# Side-chain swaps in a nanobody against ribosomal protein bS6

The target was the bacterial small ribosomal subunit protein bS6.

Target sequence: MKSIEKNYEIMVILEKENALAKNGAFFDNFNKLLNSADGKALKESFWGERKFSYPIRKLEKGVYTVIEFECPPAKIKAIEGKLKLEKGVVRYMISQRSKGKSQK

Starting nanobody, numbered sequentially along the chain: QVQLVESGGGLVQAGGSLRLSCAVSGRTLSNGADGWFRQAPGKEREFVAGIISPGNYTYVADSAKGRFTISRDNAKNSVYLQMDSLKPEDTALYYCAARAKVGLLGLTKPKSYDYWGQGTQVTVSS

This is the structural model for those sequences.
């Protein structure tokens, strides 16, 4: 099966008290998950703690990290499936990026 | 150039406490991540605790949660591991590790760390 990779960006918002203790293994295995899907992580932009403009699940703040990666589009749902099972993940958003276009 | 030197290991009875120190030279602790790993005879090196800079975002492995605390002192360029309620299974050679990459990816994986100390022995007797 040929894989056609596209560029993606995922923002993950973590619950501070529990997420770092329990979600570290997921993020450490993220490259492994992507490599098995013919993809790879390109860059992590760790934003740290930020306040929400309104509470999410009774939380007023969370820890943000943004990971740029490439993988076949067919594998995105598998990645989302793993994130939905991770305790301490408050929210995530995956967006497709255009290759060769610079916004900065 | 970058050197990590662990200290504070020793022999302690079960239920006791130890504080490990990691003195860092050749780089500042202001950005990146630092971790403590341990290796018992016949086992693979395993993650114990990590701290992300800037800020104080800490992880502790499940086996040490509630018993071990990692901290950082930027003025002394040092990382600490406070170990309480020690158990015989905590017996191991403890390593300090450091990397310049800020973030969560690879934080618990030895391959993600660029610099390592030589280790300090912790022995917990029953």
């Amino acid at each position: 099966m040929k894989s056609i990779e596209k560029n993606y960006e995922i923002m993950v918002i973590l619950e501070k008290e529990n997420a770092l203790a329990k979600n570290g293994a997921f993020f450490d295995n993220f490259n492994k998950l992507l490599n098995s899907a013919d993809g790879k992580a390109l860059k992590e932009s760790f934003w740290g703690e930020r306040k929400f403009s309104y509470p999410i699940r009774k939380l007023e703040k969370g820890v943000y990290t943004v990971i740029e990666f490439e993988c076949p589009p067919a594998k995105i749902k598998a990645i989302e499936g793993k994130l939905k099972l991770e305790k301490g993940v408050v929210r995530y958003m995956i967006s497709q990026r255009s290759k060769g276009k610079s916004q900065k | 150039q970058v050197q990590l030197v662990e200290s504070g290991g020793g022999l302690v009875q079960a239920g006791g406490s130890l504080r490990l120190s990691c003195a860092v030279s050749g780089r500042t602790l202001s950005n990146g991540a630092d971790g403590w790993f341990r290796q018992a005879p016949g086992k693979e090196r395993e993650f114990v605790a990590g701290i992300i800079s800037p800020g104080n975002y800490t992880y502790v492995a499940d086996s040490a949660k509630g018993r071990f605390t990692i901290s950082r002192d930027n003025a002394k360029n040092s990382v600490y591991l406070q170990m309480d309620s020690l158990k015989p299974e905590d017996t191991a050679l403890y390593y300090c590790a450091a990397r310049a990459k800020v973030g969560l990816l690879g934080l618990t994986k030895p391959k993600s760390y660029d610099y390592w100390g030589q280790g300090t022995q912790v022995t917990v007797s029953s």

Every verdict on binding came from a computed assessment of a predicted structure, and nothing was measured.

1. The swap G103Y, in the nanobody's CDR3, made predicted affinity far lower than that of the starting design, our initial reference. The glycine had only grazed target E44 and F46, yet with tyrosine the nanobody could not be placed reliably. The loop may have needed glycine's small size or backbone freedom.

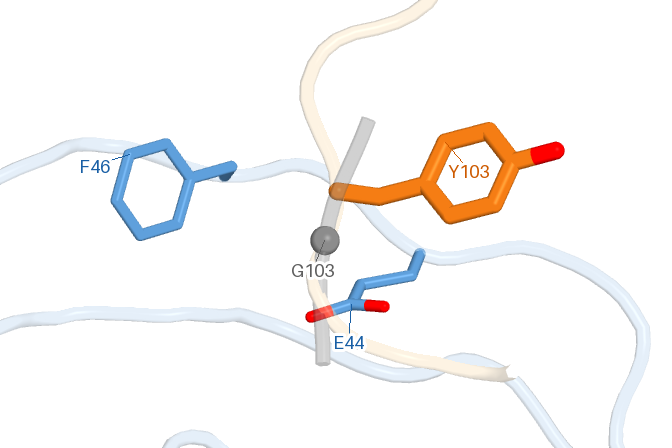
G103Y beside target E44 and F46, with the old side chain gray, the new one orange and target residues blue. Here and below, any dashes link polar atoms that lie close in one sampled model; the discussion ignores those that don't recur across predictions.

2. L105P, also in CDR3, scored far below the reference. Leucine had packed against target F27, E44 and I67 while its backbone hydrogen-bonded to E44, and the mutant had no convincing binding mode. Proline lacks an amide hydrogen and restricts the backbone, so it probably disrupted both the bond and the packing.

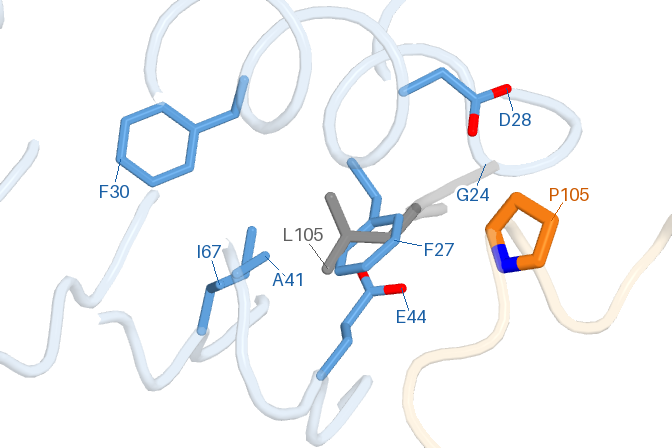
L105P among target residues including F27, E44 and I67.

3. With G55Q in CDR2, predicted affinity was essentially unchanged. Glycine had made no lasting contact, whereas glutamine lay against target F46 and hydrogen-bonded to its backbone. However, binder Y57 lost its contacts with target G48 and E49, including a hydrogen bond, which may have cancelled the gain. The reference stayed as it was.

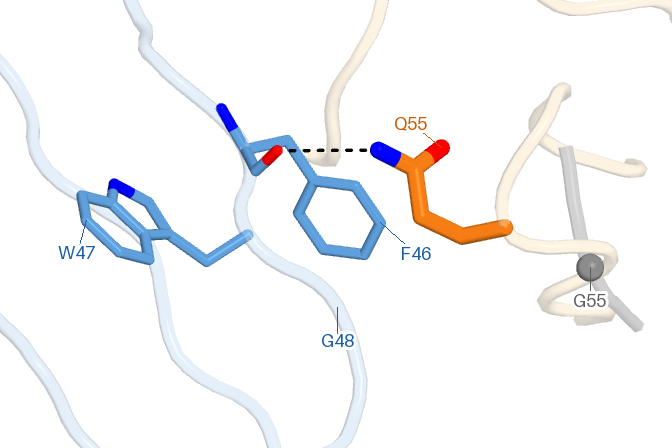
G55Q next to target F46, W47 and G48.

4. The CDR2 swap Y59K was expected to reduce affinity sharply. Tyrosine had rested on target L20 and G24, and no dependable complex emerged with lysine. A flexible, charged chain was presumably a poor substitute for a broad ring on this nonpolar patch of loop.

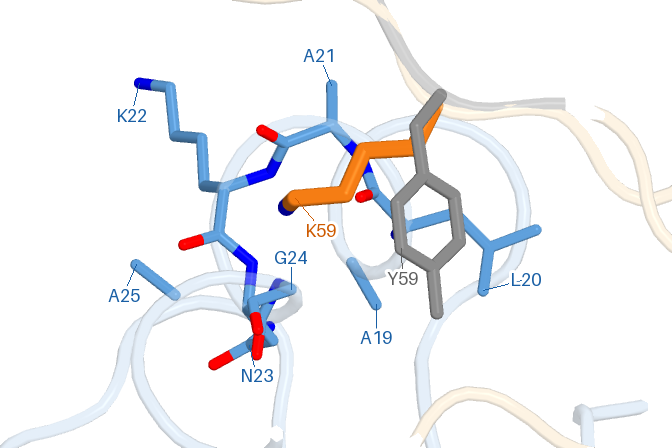
Y59K laid onto the earlier design's pose, with target residues A19 through A25.

5. L104Y in CDR3 scored about level with the reference and was not kept. Like leucine, tyrosine touched target F27 and F46 and made a backbone hydrogen bond to E44, but it exchanged target L20 for N23 and G24, hydrogen-bonding to N23. Binder L105 gained target A41, while binder Y57, Y59 and K109 lost some packing, so the changes seem to have balanced.

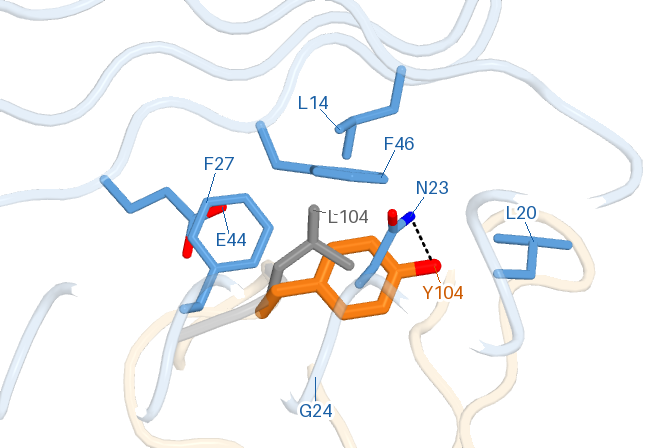
L104Y with target L20, N23, G24, F27, E44 and F46.

6. Predicted affinity decreased steeply with Y59Q. The ring's packing on target L20 and G24 gave way to an uncertain placement of the nanobody. Since neutral glutamine fared like lysine, loss of the aromatic surface was a likelier cause than charge alone.

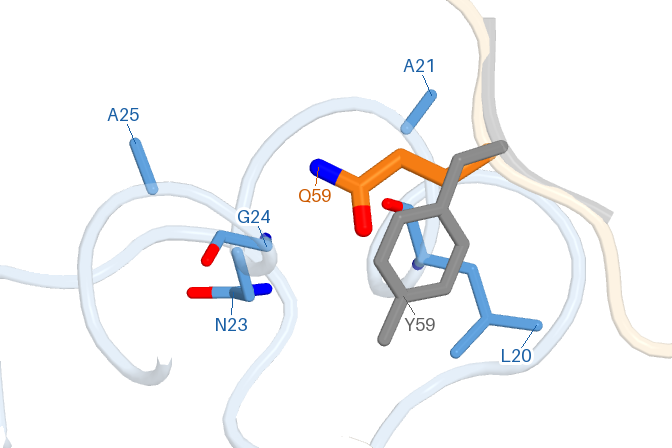
Y59Q superimposed on the earlier design's pose, near target L20, A21 and G24.

7. The modelled interface deteriorated badly with L104H. Leucine had sat among target L20, F27 and F46, and the histidine mutant found no well-defined pose. Tyrosine had been tolerated, so histidine's more polar ring, rather than its size, probably suited these hydrophobic neighbours poorly.

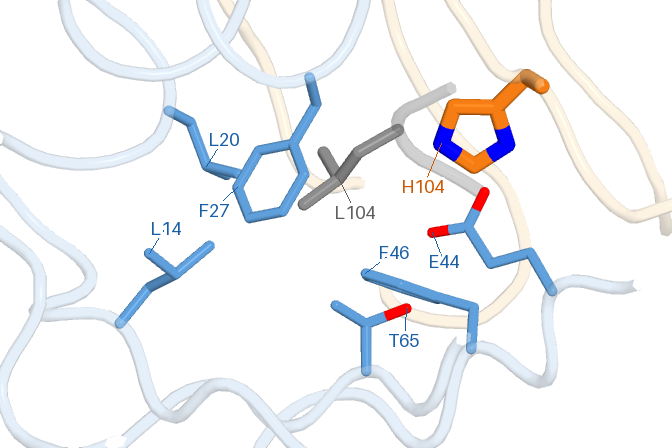
L104H overlaid on the earlier design's pose, among target L20, F27, E44 and F46.

8. T58V in CDR2 made no appreciable difference to predicted affinity and was set aside. Threonine had just brushed target L20, and the similarly shaped valine made no persistent contact. Binder Y57 lost its packing on target L20 and V63 at no evident cost.

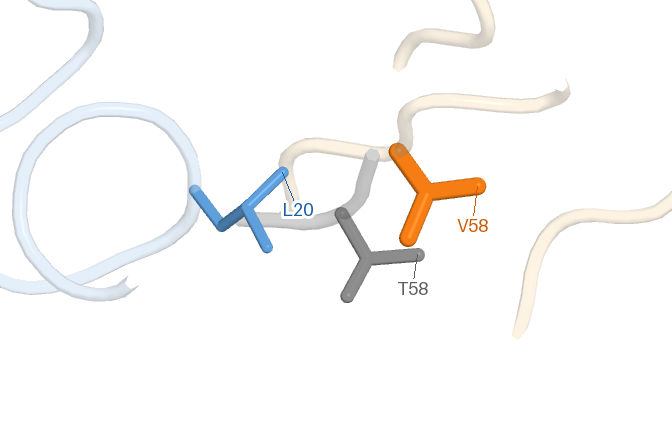
T58V near target L20.

9. The CDR3 mutant T108S scored on a par with the reference, which was retained. Serine preserved both the backbone and side-chain hydrogen bonds to target D28, giving up only the packing against it. Threonine's methyl group apparently contributed little.

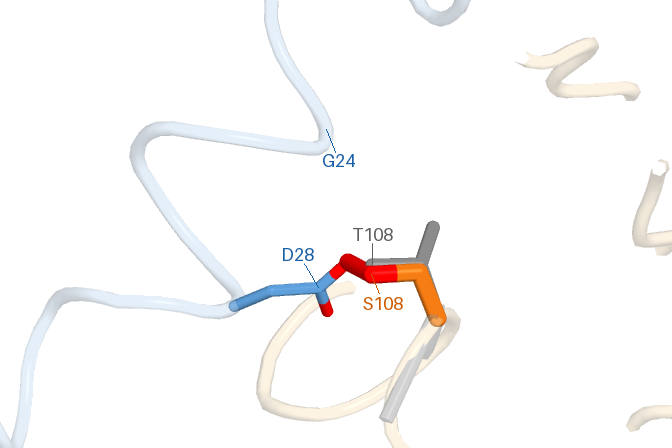
T108S with target G24 and D28.

10. For G106R in CDR3, predicted affinity was much lower. The glycine backbone had hydrogen-bonded to target D28, and with arginine the complex could not be modelled with confidence. A salt bridge to that aspartate might have seemed attractive, but the loop probably lacked the room or the geometry for a long side chain.

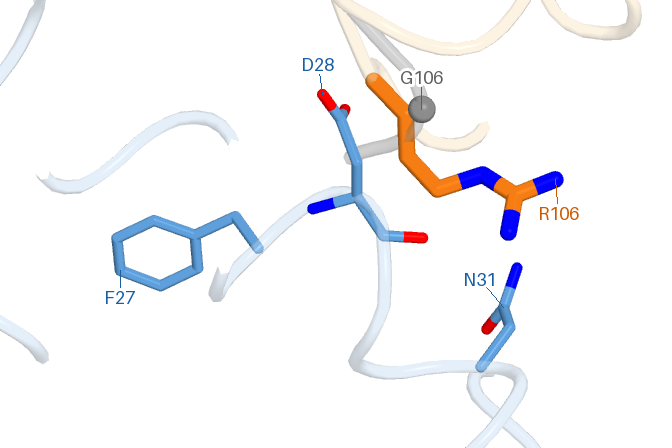
G106R placed on the earlier design's pose, beside target F27, D28 and N31.

11. Y57F in CDR2 increased predicted affinity and became the reference. Tyrosine had contacted target L20, F46, G48, E49 and V63, with a hydrogen bond to the E49 backbone; phenylalanine kept only F46 and V63. Meanwhile, binder L104 reached target T65, and binder G106 formed a backbone-to-backbone hydrogen bond with target F27. Removing the hydroxyl may have released a tether and let CDR3 settle more favorably.

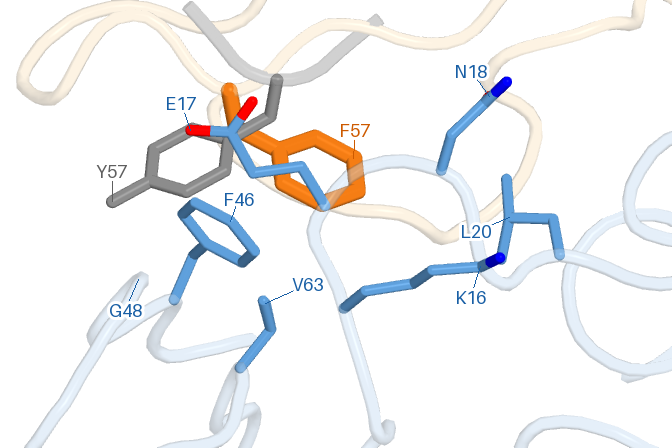
Y57F with target residues including L20, F46, G48 and V63.

12. G55Q, now made alongside F57, scored far above the reference and was carried forward. Glutamine again supplied what glycine had not, packing on target F46 and bonding to its backbone. This time binder F57 gained target K16, and binder Y59 and framework K65 hydrogen-bonded to the backbone of target E17, although CDR3 gave up some contacts with target F27, D28 and F30. The benefit thus depended on binder position 57, perhaps because phenylalanine had no bond to target E49 to forfeit.

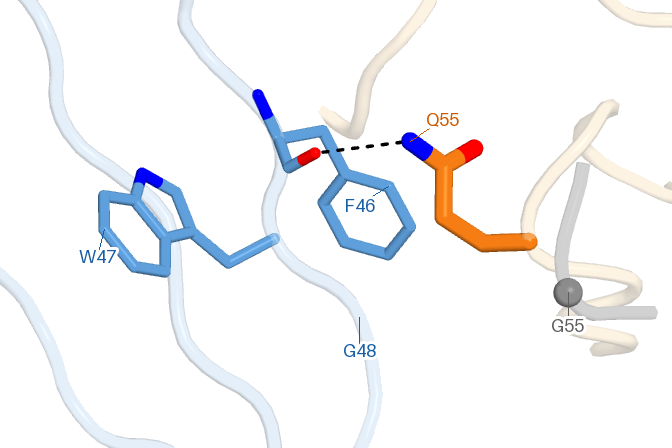
G55Q alongside target F46, W47 and G48.

13. Repeated on this reference, G103Y was expected to reduce affinity severely. Glycine's glancing contact with target E44 and F46 was again replaced by a complex too uncertain to interpret. The CDR2 swaps had evidently not made this part of CDR3 more accommodating.

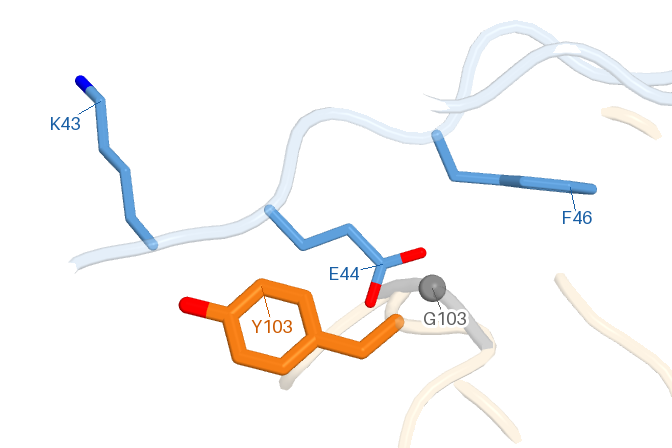
G103Y near target K43, E44 and F46.

14. Predicted affinity was lower with L104I. Isoleucine held on to target L20 and F46 and the backbone bond to E44, but lost leucine's contacts with target F27 and T65. Binder Y59 and K65 also lost their bonds to target E17, while binder T58 and Y59 picked up target K16. Branching closer to the backbone probably filled the hydrophobic site less well.

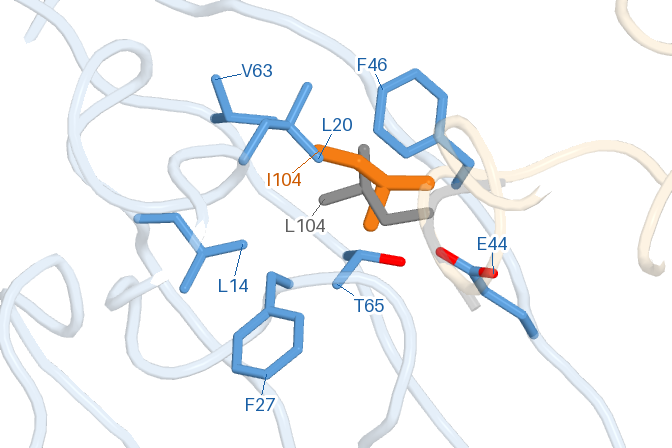
L104I among target L20, F27, E44, F46 and T65.

15. L104Y, this time with Q55 and F57 present, scored far below the reference. Tyrosine again bonded to target N23 and kept F27, F46 and E44, but lacked leucine's packing on L20 and T65. Binder Y59 lost its contact with target A19 and its bond to the L20 backbone, and binder K65 let go of target E17. A ring tolerated in the starting design now seemed to disturb the neighbouring hold on this target loop.

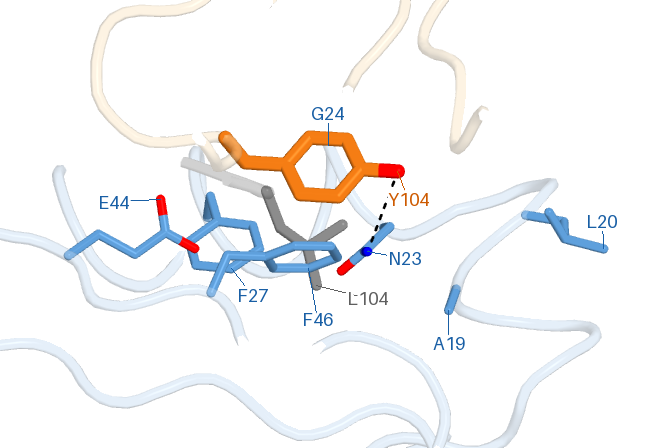
L104Y surrounded by target A19, L20, N23, F27 and F46.

16. With L105W the modelled interface improved, and this mutant became the reference. Tryptophan retained leucine's packing on target F27 and I67 and the backbone bond to E44. It no longer packed on E44, but extended to target F30, N31 and A41. The broad indole plausibly covered more of the largely nonpolar surface where the target's helix met its strands.

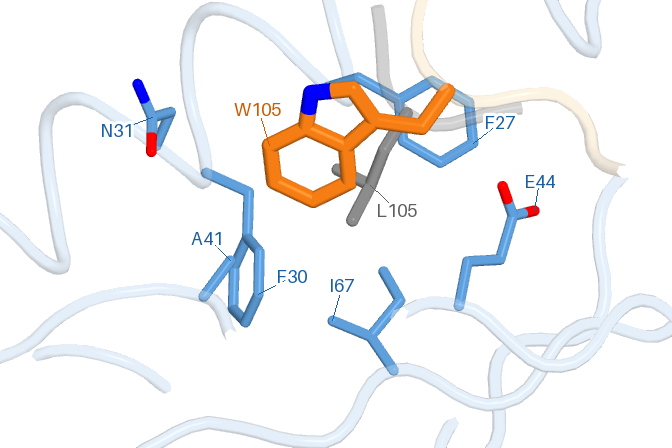
L105W with target F27, F30, N31, A41, E44 and I67.

17. Y59D brought a large decrease in predicted affinity. Tyrosine had packed on target E17, A19 and L20 and hydrogen-bonded to the backbones of E17, L20 and A21; aspartate kept only the L20 packing and the A21 bond. Binder K65, W105 and T108 also lost contacts, although binder F57 gained target E49. As with lysine and glutamine, the missing ring was the likely cause, perhaps compounded by a negative charge near target E17.

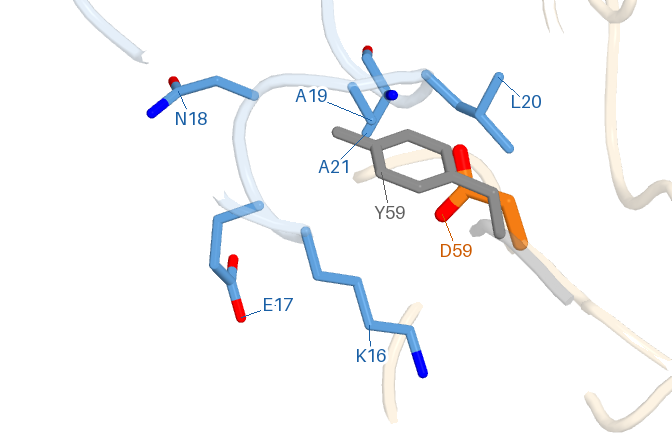
Y59D beside target residues K16 through A21.

The best design overall combined G55Q, Y57F and L105W. Its interface was confidently modelled, and its predicted affinity was far higher than that of the starting nanobody.

Final sequence: QVQLVESGGGLVQAGGSLRLSCAVSGRTLSNGADGWFRQAPGKEREFVAGIISPQNFTYVADSAKGRFTISRDNAKNSVYLQMDSLKPEDTALYYCAARAKVGLWGLTKPKSYDYWGQGTQVTVSS

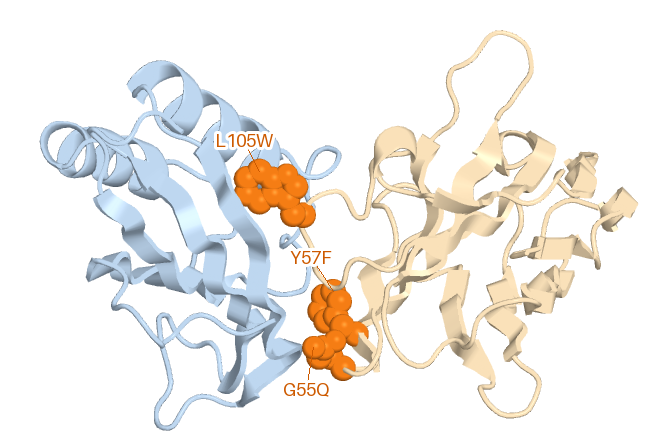
The whole final complex, with the target pale blue, the binder pale orange and the side chains changed by G55Q, Y57F and L105W as orange spheres.

Taken together, the predictions favored a binder that covered the hydrophobic surface around target L20, F27 and F46 and hydrogen-bonded to the backbone at its edges. In CDR3, that meant leucine at 104 and tryptophan at 105, both with backbones able to bond to target E44. In CDR2, it meant phenylalanine at 57 together with glutamine at 55, joining binder I52 around target F46, and tyrosine at 59 along the target loop from E17 to A21. Binder K65, T108 and K109 added polar contacts, including a salt bridge from K109 to target D28. Conservative swaps at binder positions 58 and 108 were neutral in the starting design.

The predictions disfavored bulky replacements for binder G103 and G106, proline at 105, and lysine, glutamine or aspartate at 59. At 104 they argued against histidine and isoleucine, and against tyrosine once CDR2 had changed. Both L104Y and G55Q began as neutral swaps and later moved predicted affinity strongly, in opposite directions, so each side chain had to be judged in the company of its neighbours.